# Antibody Fv substitutions at the surface of a CENP-V/GFA domain-containing protein

Target, a CENP-V/GFA domain-containing protein from leotiomyceta: MQVGGCSIESVTTTTGSCLCNACTYAYTGSPALKAICHCISCRKISGGSNTVNYAVPEGNFSVTGGSPKSFSKDHEYGMVLTVFFCPDCGSTLWKEATAEQLKGFKLVQAGTLTESEKLDDGVDAEFYTTTRVPWLVALSGVDKRAEF

Starting antibody Fv: VH: QVQLQQSDAELVKPGASVKISCKASGYTSDNPFDHWAKQKPEQGLEWIGYISPKNDKVKYNEKFKGKATLTADKSSSTAYMQLNSLTSEDSAVYFCKRENTKHWGQGTTLTVSS VL: DIQMTQSPASLSVSVGETVTITCRASENTYAFLAWYQQKQGKSPQLLVYAAYQKADGVPSRFSGSGSGTQYSLKINSLQSEDFGSYYCQHSISGPFTFGGGTRLEIK

The predicted pose of the binder on its target:
């Protein structure tokens, strides 16, 4: 017989924040997908070679502090990409896209998680692998997609 | 409020080609893709492909490469699907759908008969 | 290509019953999955997206669940307007294939 929905193991809460802690968020449960995106827009968003994204169902996500600002731009692959960031320190917290396949998800930027060790669990997939910088080795044992 | 109006039903002979249109009204520049699907009588839906009206990028289900050609005319807000070398297996209702809208086009019935 | 296997193919039920329709993917779709309702002679309409999220105006008796390669659409306390066909579709990467459909008929 299963224990009811208020059991100890039924729901987890994960929190995140920008660098200055003015903007904070939380989500419940697990991300649906953990993915590295190598597209050119993601290089500019992170200021590095890629982004690490946790696709969280939108109903599980909430802003818990501050007022993130947004910026939208046409993505090179035919969608509109919106980034949400702290107006004080500039940290990107999550992004959204208008492609129907991404509707209903918040793409949380995994580097902003409060518990940094959650990144140790790895990722499920790499996307836009045709633009992975050549000095980064493809991860073994993960799904690989040229495009989303 | 985007509405999609498809061209009228077609009755054609085997071997012919047809071009089905899908005209959007209330169109905005933010709509990313037009998708197409096929539904044969008493059967399910098959995804044919999409075209991006922004940059004309096209992706096809491999099953429909060579059968279907997707194009768009931005000046008239109209997407097109051409079907070639028609056989009775192509008799179906064809739908267009714009991403981020809840409604599809009304469907275009294609009947291929000798 | 990811293949979607939907079951059952058809189902006869009475108003007030609870129905579960399942969709199995040949590969993990990571909840990038939608459910559509199509009434006879009409275009499909979106019911659920992102596996769990009800589209605007969809009654609370509809719910989506599942993960990985197995997903379900549940209809609690079926109403007369719910009869018709139901399809799943994945959206993790193209081609965005549909399940074979489930026809829901009045018993």
């Amino acid at each position: 017989m299963q224990v009811g929905g208020c059991s100890i193991e039924s729901v987890t809460t994960t929190t995140g924040s920008c660098l200055c802690n003015a903007c904070t968020y939380a989500y419940t449960g697990s991300p649906a997908l953990k993915a590295i995106c190598h597209c050119i827009s993601c290089r500019k968003i992170s200021g590095g070679s890629n982004t690490v994204n946790y696709a969280v169902p939108e109903g599980n996500f909430s802003v818990t502090g501050g007022s993130p600002k947004s910026f939208s731009k046409d993505h090179e692959y035919g969608m509109v990409l919106t980034v949400f960031f702290c107006p004080d320190c500039g940290s990107t917290l999550w992004k959204e896209a208008t492609a129907e396949q991404l509707k209903g998800f918040k793409l949380v930027q995994a580097g902003t998680l409060t518990e940094s060790e959650k990144l140790d669990d790895g990722v499920d997939a790499e996307f836009y692998t045709t633009t992975r910088v050549p000095w980064l080795v493809a991860l073994s044992g993960v799904d690989k997609r040229a495009e989303f | 409020q985007v509405q999609l109006q498809q061209s009228d039903a077609e009755l054609v002979k085997p071997g012919a080609s047809v071009k089905i249109s899908c005209k959007a009204s209330g169109y905005t520049s933010d709509n990313p893709f037009d998708h197409w699907a096929k539904q044969k009588p008493e059967q399910g839906l098959e995804w044919i492909g999409y075209i991006s009206p922004k940059n004309d990028k096209v992706k096809y289900n491999e099953k429909f490469k060579g059968k279907a050609t997707l194009t768009a005319d931005k000046s008239s807000s109209t997407a097109y699907m051409q079907l070639n070398s028609l056989t009775s297996e192509d008799s179906a209702v064809y739908f267009c759908k714009r991403e981020n809208t809840k409604h599809w086009g009304q469907g275009t019935t294609l009947t291929v008969s000798s | 290509d990811i293949q979607m296997t939907q079951s059952p193919a058809s189902l006869s039920v009475s108003v007030g019953e609870t129905v579960t329709i399942t969709c199995r993917a040949s590969e993990n779709t990571y909840a990038f999955l939608a459910w559509y309702q199509q009434k006879q002679g009409k275009s499909p309409q979106l019911l659920v997206y992102a596996a769990y999220q009800k589209a605007d105006g969809v009654p609370s008796r509809f719910s989506g669940s599942g993960s990985g390669t197995q997903y379900s659409l549940k209809i609690n306390s079926l109403q007369s307007e719910d009869f018709g066909s139901y399809y799943c579709q994945h959206s993790i990467s193209g081609p965005f294939t549909f399940g074979g459909g489930t026809r829901l008929e009045i018993k």

Binder residues carry H: for the heavy chain or L: for the light chain, and target residues have no prefix. Numbering is sequential along each chain. All structures and outcomes were computed from models of the interface, and none was measured.

## The site

The site included two target loops, one bearing E76 and Y77 and the other running from T98 to G104, along with strand residues such as L33, D74, F105 and R145. At the start, the heavy chain formed salt bridges from H:K54 to D74, H:K57 to E147 and H:K97 to E100. The light chain covered a largely nonpolar patch around L33 and F105 and reached out to E58, D143 and R145.

## The light chain at E58 and F105

In round 1, L:Q53S was predicted to improve binding. The glutamine in CDR-L2 had only grazed P57, E58 and G59, and the serine kept a faint contact with E58. Elsewhere, H:N100 settled against T98. A short polar side chain may have been easier to accommodate than a long one that contributed little. The variant became the current lead.

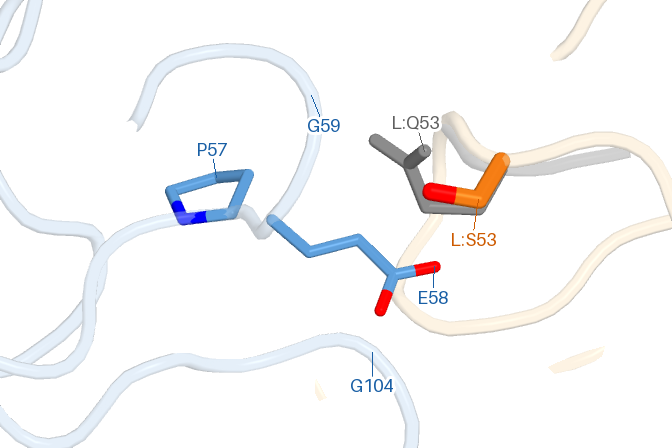
L:Q53S near P57, E58 and G59, with the old side chain in gray, the new one in orange and target residues in blue. In every panel, a dashed line is a polar contact in that particular model; some don't hold up in repeat predictions, and the text doesn't count them.

Computed binding went up with L:F32M in round 2. The CDR-L1 phenylalanine had touched L33, Q101, L102 and F105, whereas methionine kept only Q101 and F105. Neighbouring L:A31 came to rest on F105, while H:N100 lost its packing with T98. A flexible nonpolar side chain may have let the loop fit F105 better than a rigid ring did. L:F32M was carried forward.

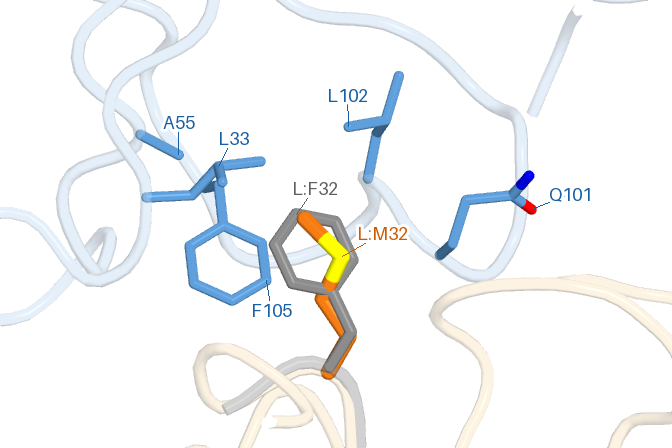
L:F32M with L33, Q101, L102 and F105.

## Contacts around R145, V80 and E100

Round 3 combined H:Y50F+L:I92E and left computed binding about level. In CDR-H2, phenylalanine lay against Y77, where tyrosine had made no stable contact. In CDR-L3, glutamate replaced an isoleucine that had skimmed F127 and R145, and it formed a salt bridge with R145. However, hydrogen bonds from L:S93 to R145, L:Y36 to E100 and H:N100 to the T98 backbone were lost. Gains and losses may have cancelled, and the pair was not kept.

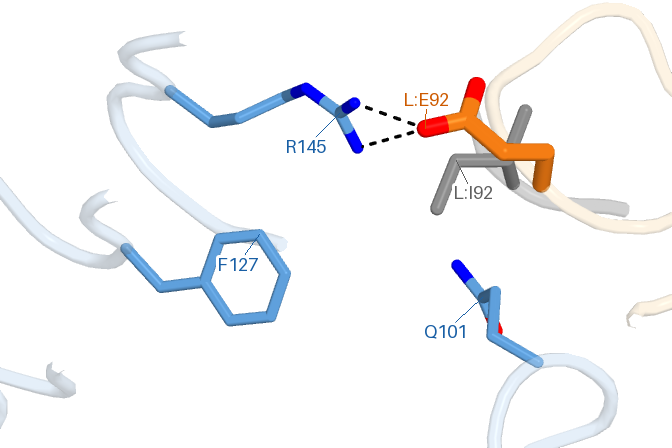
L:I92E with Q101, F127 and R145.

H:N31S, in round 4, made no appreciable difference to predicted binding. The CDR-H1 asparagine had leaned on V80, and the shorter serine found no steady partner. The V80 contact therefore appeared dispensable. The current lead was unchanged.

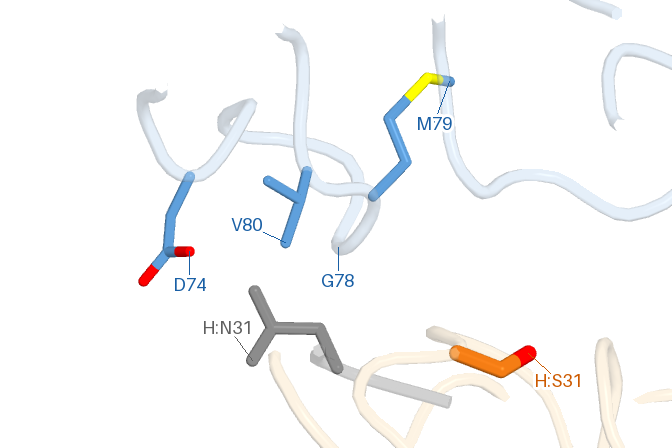
H:N31S near D74, M79 and V80.

The round 5 variant, H:E99D+L:S91V, was predicted to bind better. The CDR-H3 aspartate behaved like the glutamate before it, touching E100 and hydrogen bonding to its backbone despite their like charges. In CDR-L3, valine retained serine's contact with Q101 and added one with E100, while H:P32 gained T98 and H:F33 gained Y77. Valine's methyl groups could have filled space beside the loop, but neither substitution was tested alone. Both entered the current lead.

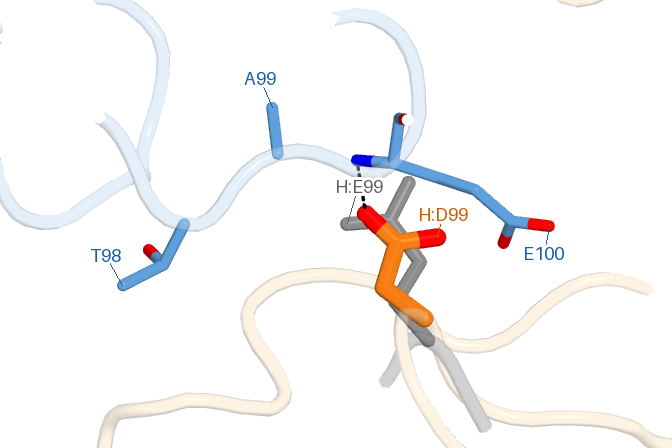
H:E99D beside T98, A99 and E100.

## CDR-H1 at Y77 and CDR-L1 at F105

With H:F33K in round 6, computed binding stayed roughly where it was. The CDR-H1 phenylalanine had rested on Y77 and G78, and lysine made no lasting target contact. H:P32 also left M79 and T98, and H:D99 lost its bond to the E100 backbone, while L:I92 gained contact with R145. The contacts did not explain why these losses cost so little. The lysine was not adopted.

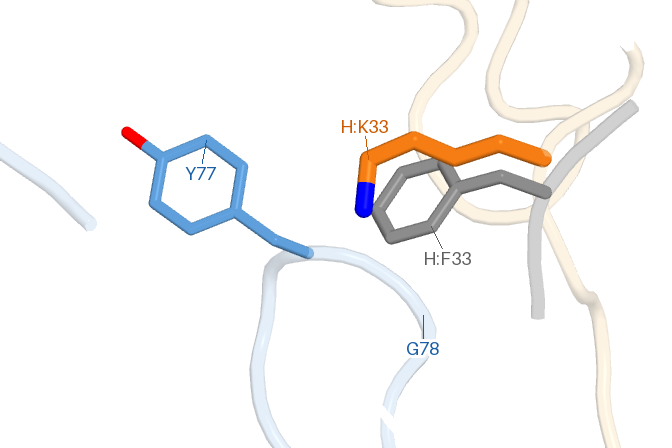
H:F33K near Y77 and G78.

In round 7, L:A31E was predicted to impair binding. Alanine in CDR-L1 had sat against F105, but glutamate lay against A32, and L:Y52 lost contact with P57. H:N100 gained a backbone hydrogen bond to E100. A larger, charged side chain probably suited these nonpolar surroundings poorly, since they offered nothing to balance its charge. Alanine stayed.

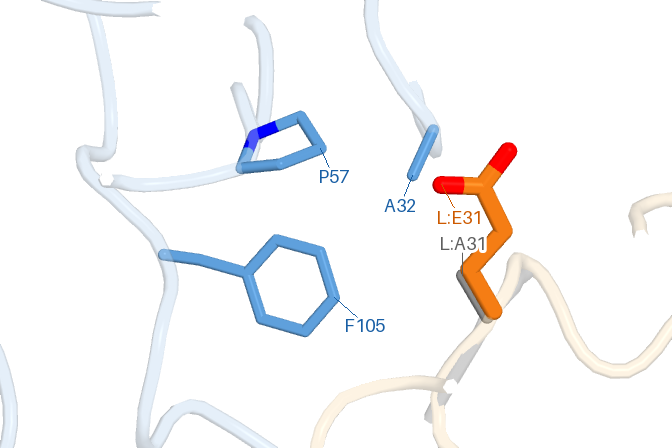
L:A31E with A32, P57 and F105.

Round 8 tested H:F33L, which was predicted to bind about as well as the current lead. Leucine lost the ring's contact with Y77 and only brushed G78. H:P32 and H:D99 gave up the same contacts as in round 6, and H:N31 gained a hydrogen bond to D74. Together, the lysine and leucine results suggested that an aromatic ring was optional here. The lead kept phenylalanine.

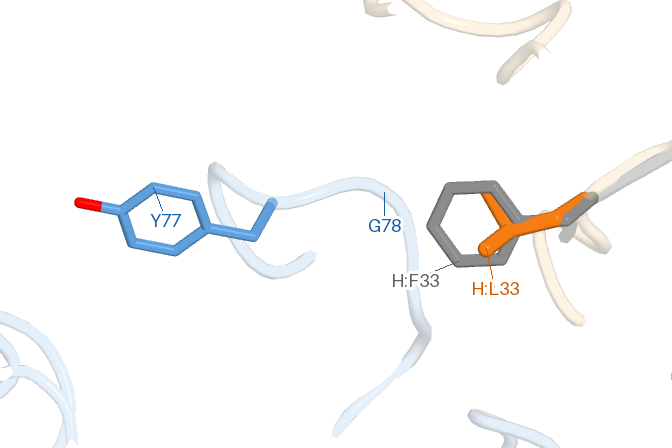
H:F33L near Y77 and G78.

## CDR-H2 and the third loops

Computed binding went down sharply with H:S52R+H:N100A in round 9. Serine in CDR-H2 had scarcely reached G78, whereas arginine pressed against it and formed a salt bridge with D74. In CDR-H3, alanine lost both the asparagine's hydrogen bond to the T98 backbone and its contact with K103. H:N55 also lost its bond to the E76 backbone, and H:P32 left M79 and T98. Crowding by arginine, removal of the asparagine amide, or both could have been responsible. The pair was discarded.

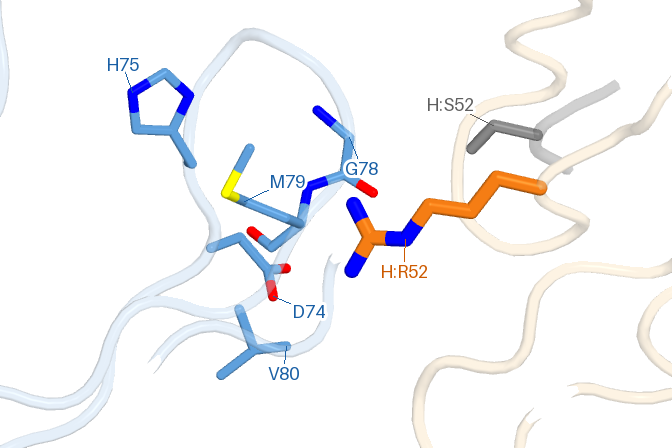
H:S52R with D74, H75 and G78.

H:D56G+L:I92Y was predicted to improve binding in round 10. Neither aspartate nor glycine at H:56 in CDR-H2 made steady contact with the target. In CDR-L3, isoleucine had only grazed Q101, R145 and F148, but tyrosine lay against F127 and hydrogen bonded to D143. L:F96 gained contact with Q101, while L:Y30 lost its own bond to D143 and L:E27 lost its salt bridge with R145.

Tyrosine plausibly suited this spot by offering a ring to F127 and a hydroxyl to D143, although an indirect effect of glycine could not be excluded. Both substitutions were carried forward.

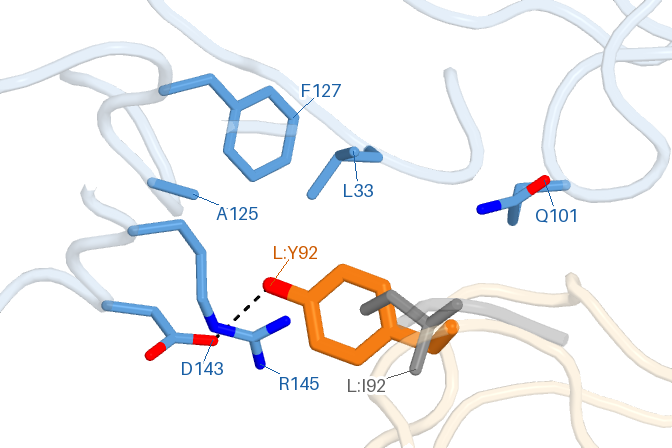
L:I92Y with F127, D143 and R145.

## The first loops and CDR-L3

Round 11 introduced H:N31S+H:P32H, with essentially no change in computed binding. H:N31 had no stable contact in this lead, and serine hydrogen bonded to D74 and touched M79. Histidine exchanged proline's contacts with M79 and T98 for a backbone-to-backbone hydrogen bond with G78. Bonds from H:Y50 to Y77 and H:D99 to the E100 backbone were lost, and H:D30 approached the like-charged D74. CDR-H1 seemed to trade one set of contacts for a comparable one, and the current lead stood.

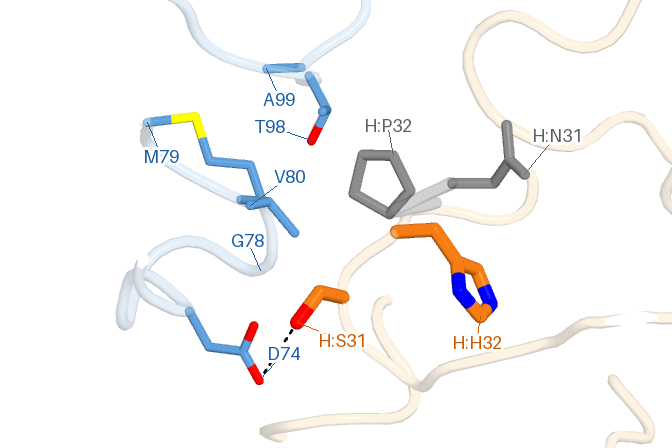
H:N31S+H:P32H with D74, G78, M79 and T98.

In round 12, L:A31E was made on the updated lead and was predicted to bind far worse. Glutamate again contacted A32 in place of F105, and L:Y52 again left P57. Hydrogen bonds from L:S53 to E58 and H:Y50 to Y77 also disappeared, although L:Y92 gained L33 and H:N100 gained a backbone bond to E100. The disturbance thus appeared to spread into neighbouring CDR-L2. The variant was dropped.

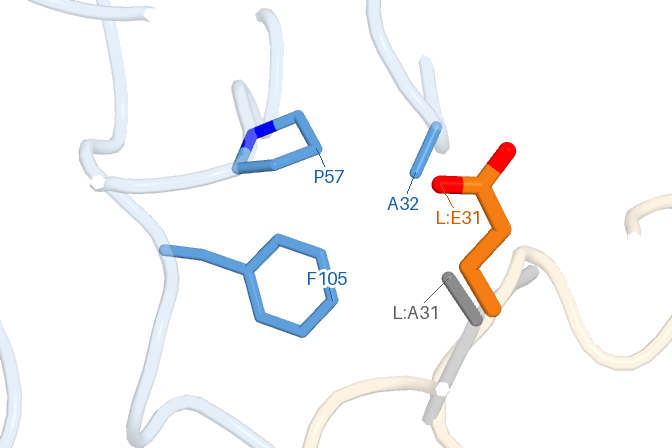
L:A31E beside A32, P57 and F105.

Computed binding went down with L:A31E+L:G94Y in round 13. This time glutamate retained alanine's contact with F105 while adding A32, so loss of F105 could not be the whole explanation for its effect. In CDR-L3, tyrosine hydrogen bonded to Y77 and Q101, where glycine had no steady contact. H:P32 left M79 and T98, and H:N100 left K103. The decline was milder than in round 12, suggesting partial compensation by tyrosine, which was not tested alone. Neither substitution was kept.

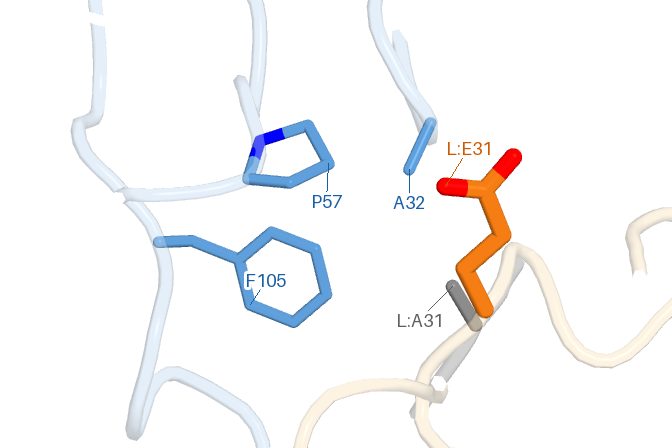
L:A31E with A32, P57 and F105.

## The heavy chain at T98

H:P32H alone, in round 14, was predicted to leave binding much the same. Histidine again swapped proline's M79 and T98 contacts for a backbone bond with G78. H:N31 engaged D74 and M79, while H:Y50 and H:K57 lost their contacts with Y77 and H:D99 lost its bond to E100. This supported the view that CDR-H1 had more than one workable arrangement. Proline remained.

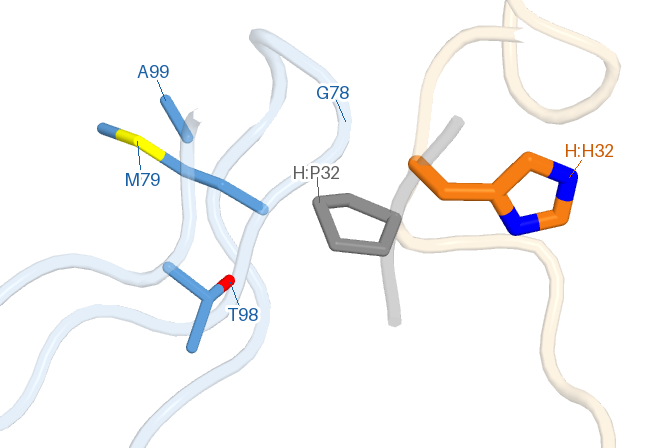
H:P32H with G78, M79 and T98.

In round 15, H:N100R was predicted to impair binding. Asparagine in CDR-H3 had hydrogen bonded to the T98 backbone and rested against K103, whereas arginine lost the bond and only skimmed K103. L:Y36 lost its bond to E100, and H:P32 left M79 and T98. Neither arginine nor the alanine of round 9 reproduced asparagine's contacts, suggesting that a compact amide fitted this loop better. The current lead was retained.

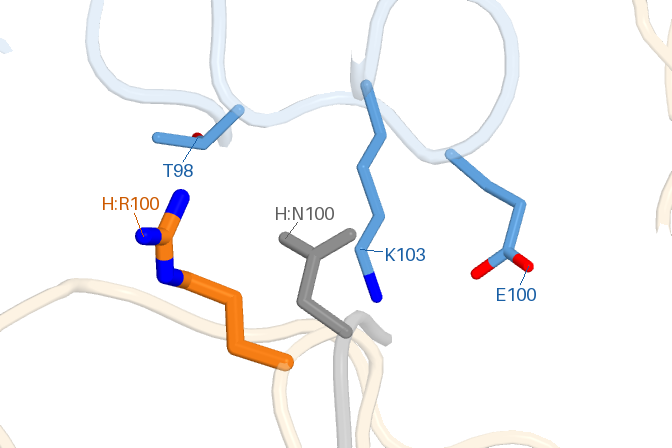
H:N100R with T98, E100 and K103.

## The resulting interface

The best design overall was the round 10 variant, carrying H:D56G+H:E99D+L:F32M+L:Q53S+L:S91V+L:I92Y. It was predicted to bind far better than the starting Fv, and its interface was modelled with confidence.

Final design: VH: QVQLQQSDAELVKPGASVKISCKASGYTSDNPFDHWAKQKPEQGLEWIGYISPKNGKVKYNEKFKGKATLTADKSSSTAYMQLNSLTSEDSAVYFCKRDNTKHWGQGTTLTVSS VL: DIQMTQSPASLSVSVGETVTITCRASENTYAMLAWYQQKQGKSPQLLVYAAYSKADGVPSRFSGSGSGTQYSLKINSLQSEDFGSYYCQHVYSGPFTFGGGTRLEIK

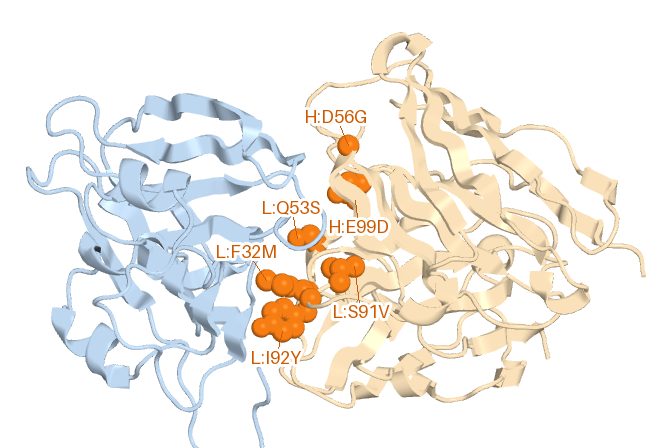
The final complex, with the target in pale blue, the binder in pale orange and side chains that differ from the start as orange spheres.

## What the target wants from a binder

Around F105, the predictions favored small or flexible nonpolar side chains: alanine at L:31 and methionine at L:32, with L:A50 alongside. Near E58, they favored a short serine at L:53, which shared that partner with L:Y49.

The T98 to G104 loop was held by asparagine at H:100, a salt bridge from H:K97 and a hydrogen bond from L:Y36. Aspartate at H:99 with valine at L:91 was favored as a pair. So was glycine at H:56 with tyrosine at L:92, where it reached both F127 and D143. Lysines at H:54 and H:57 paired with D74 and E147 but were never varied. H:31 to H:33 tolerated every replacement tried, without predicted gain.

The predictions argued against glutamate at L:31, arginine at H:100 and the combination H:S52R+H:N100A. New salt bridges to R145 or D74 came with lost hydrogen bonds elsewhere and no net benefit, so the models favored side chains that fitted closely over added charge.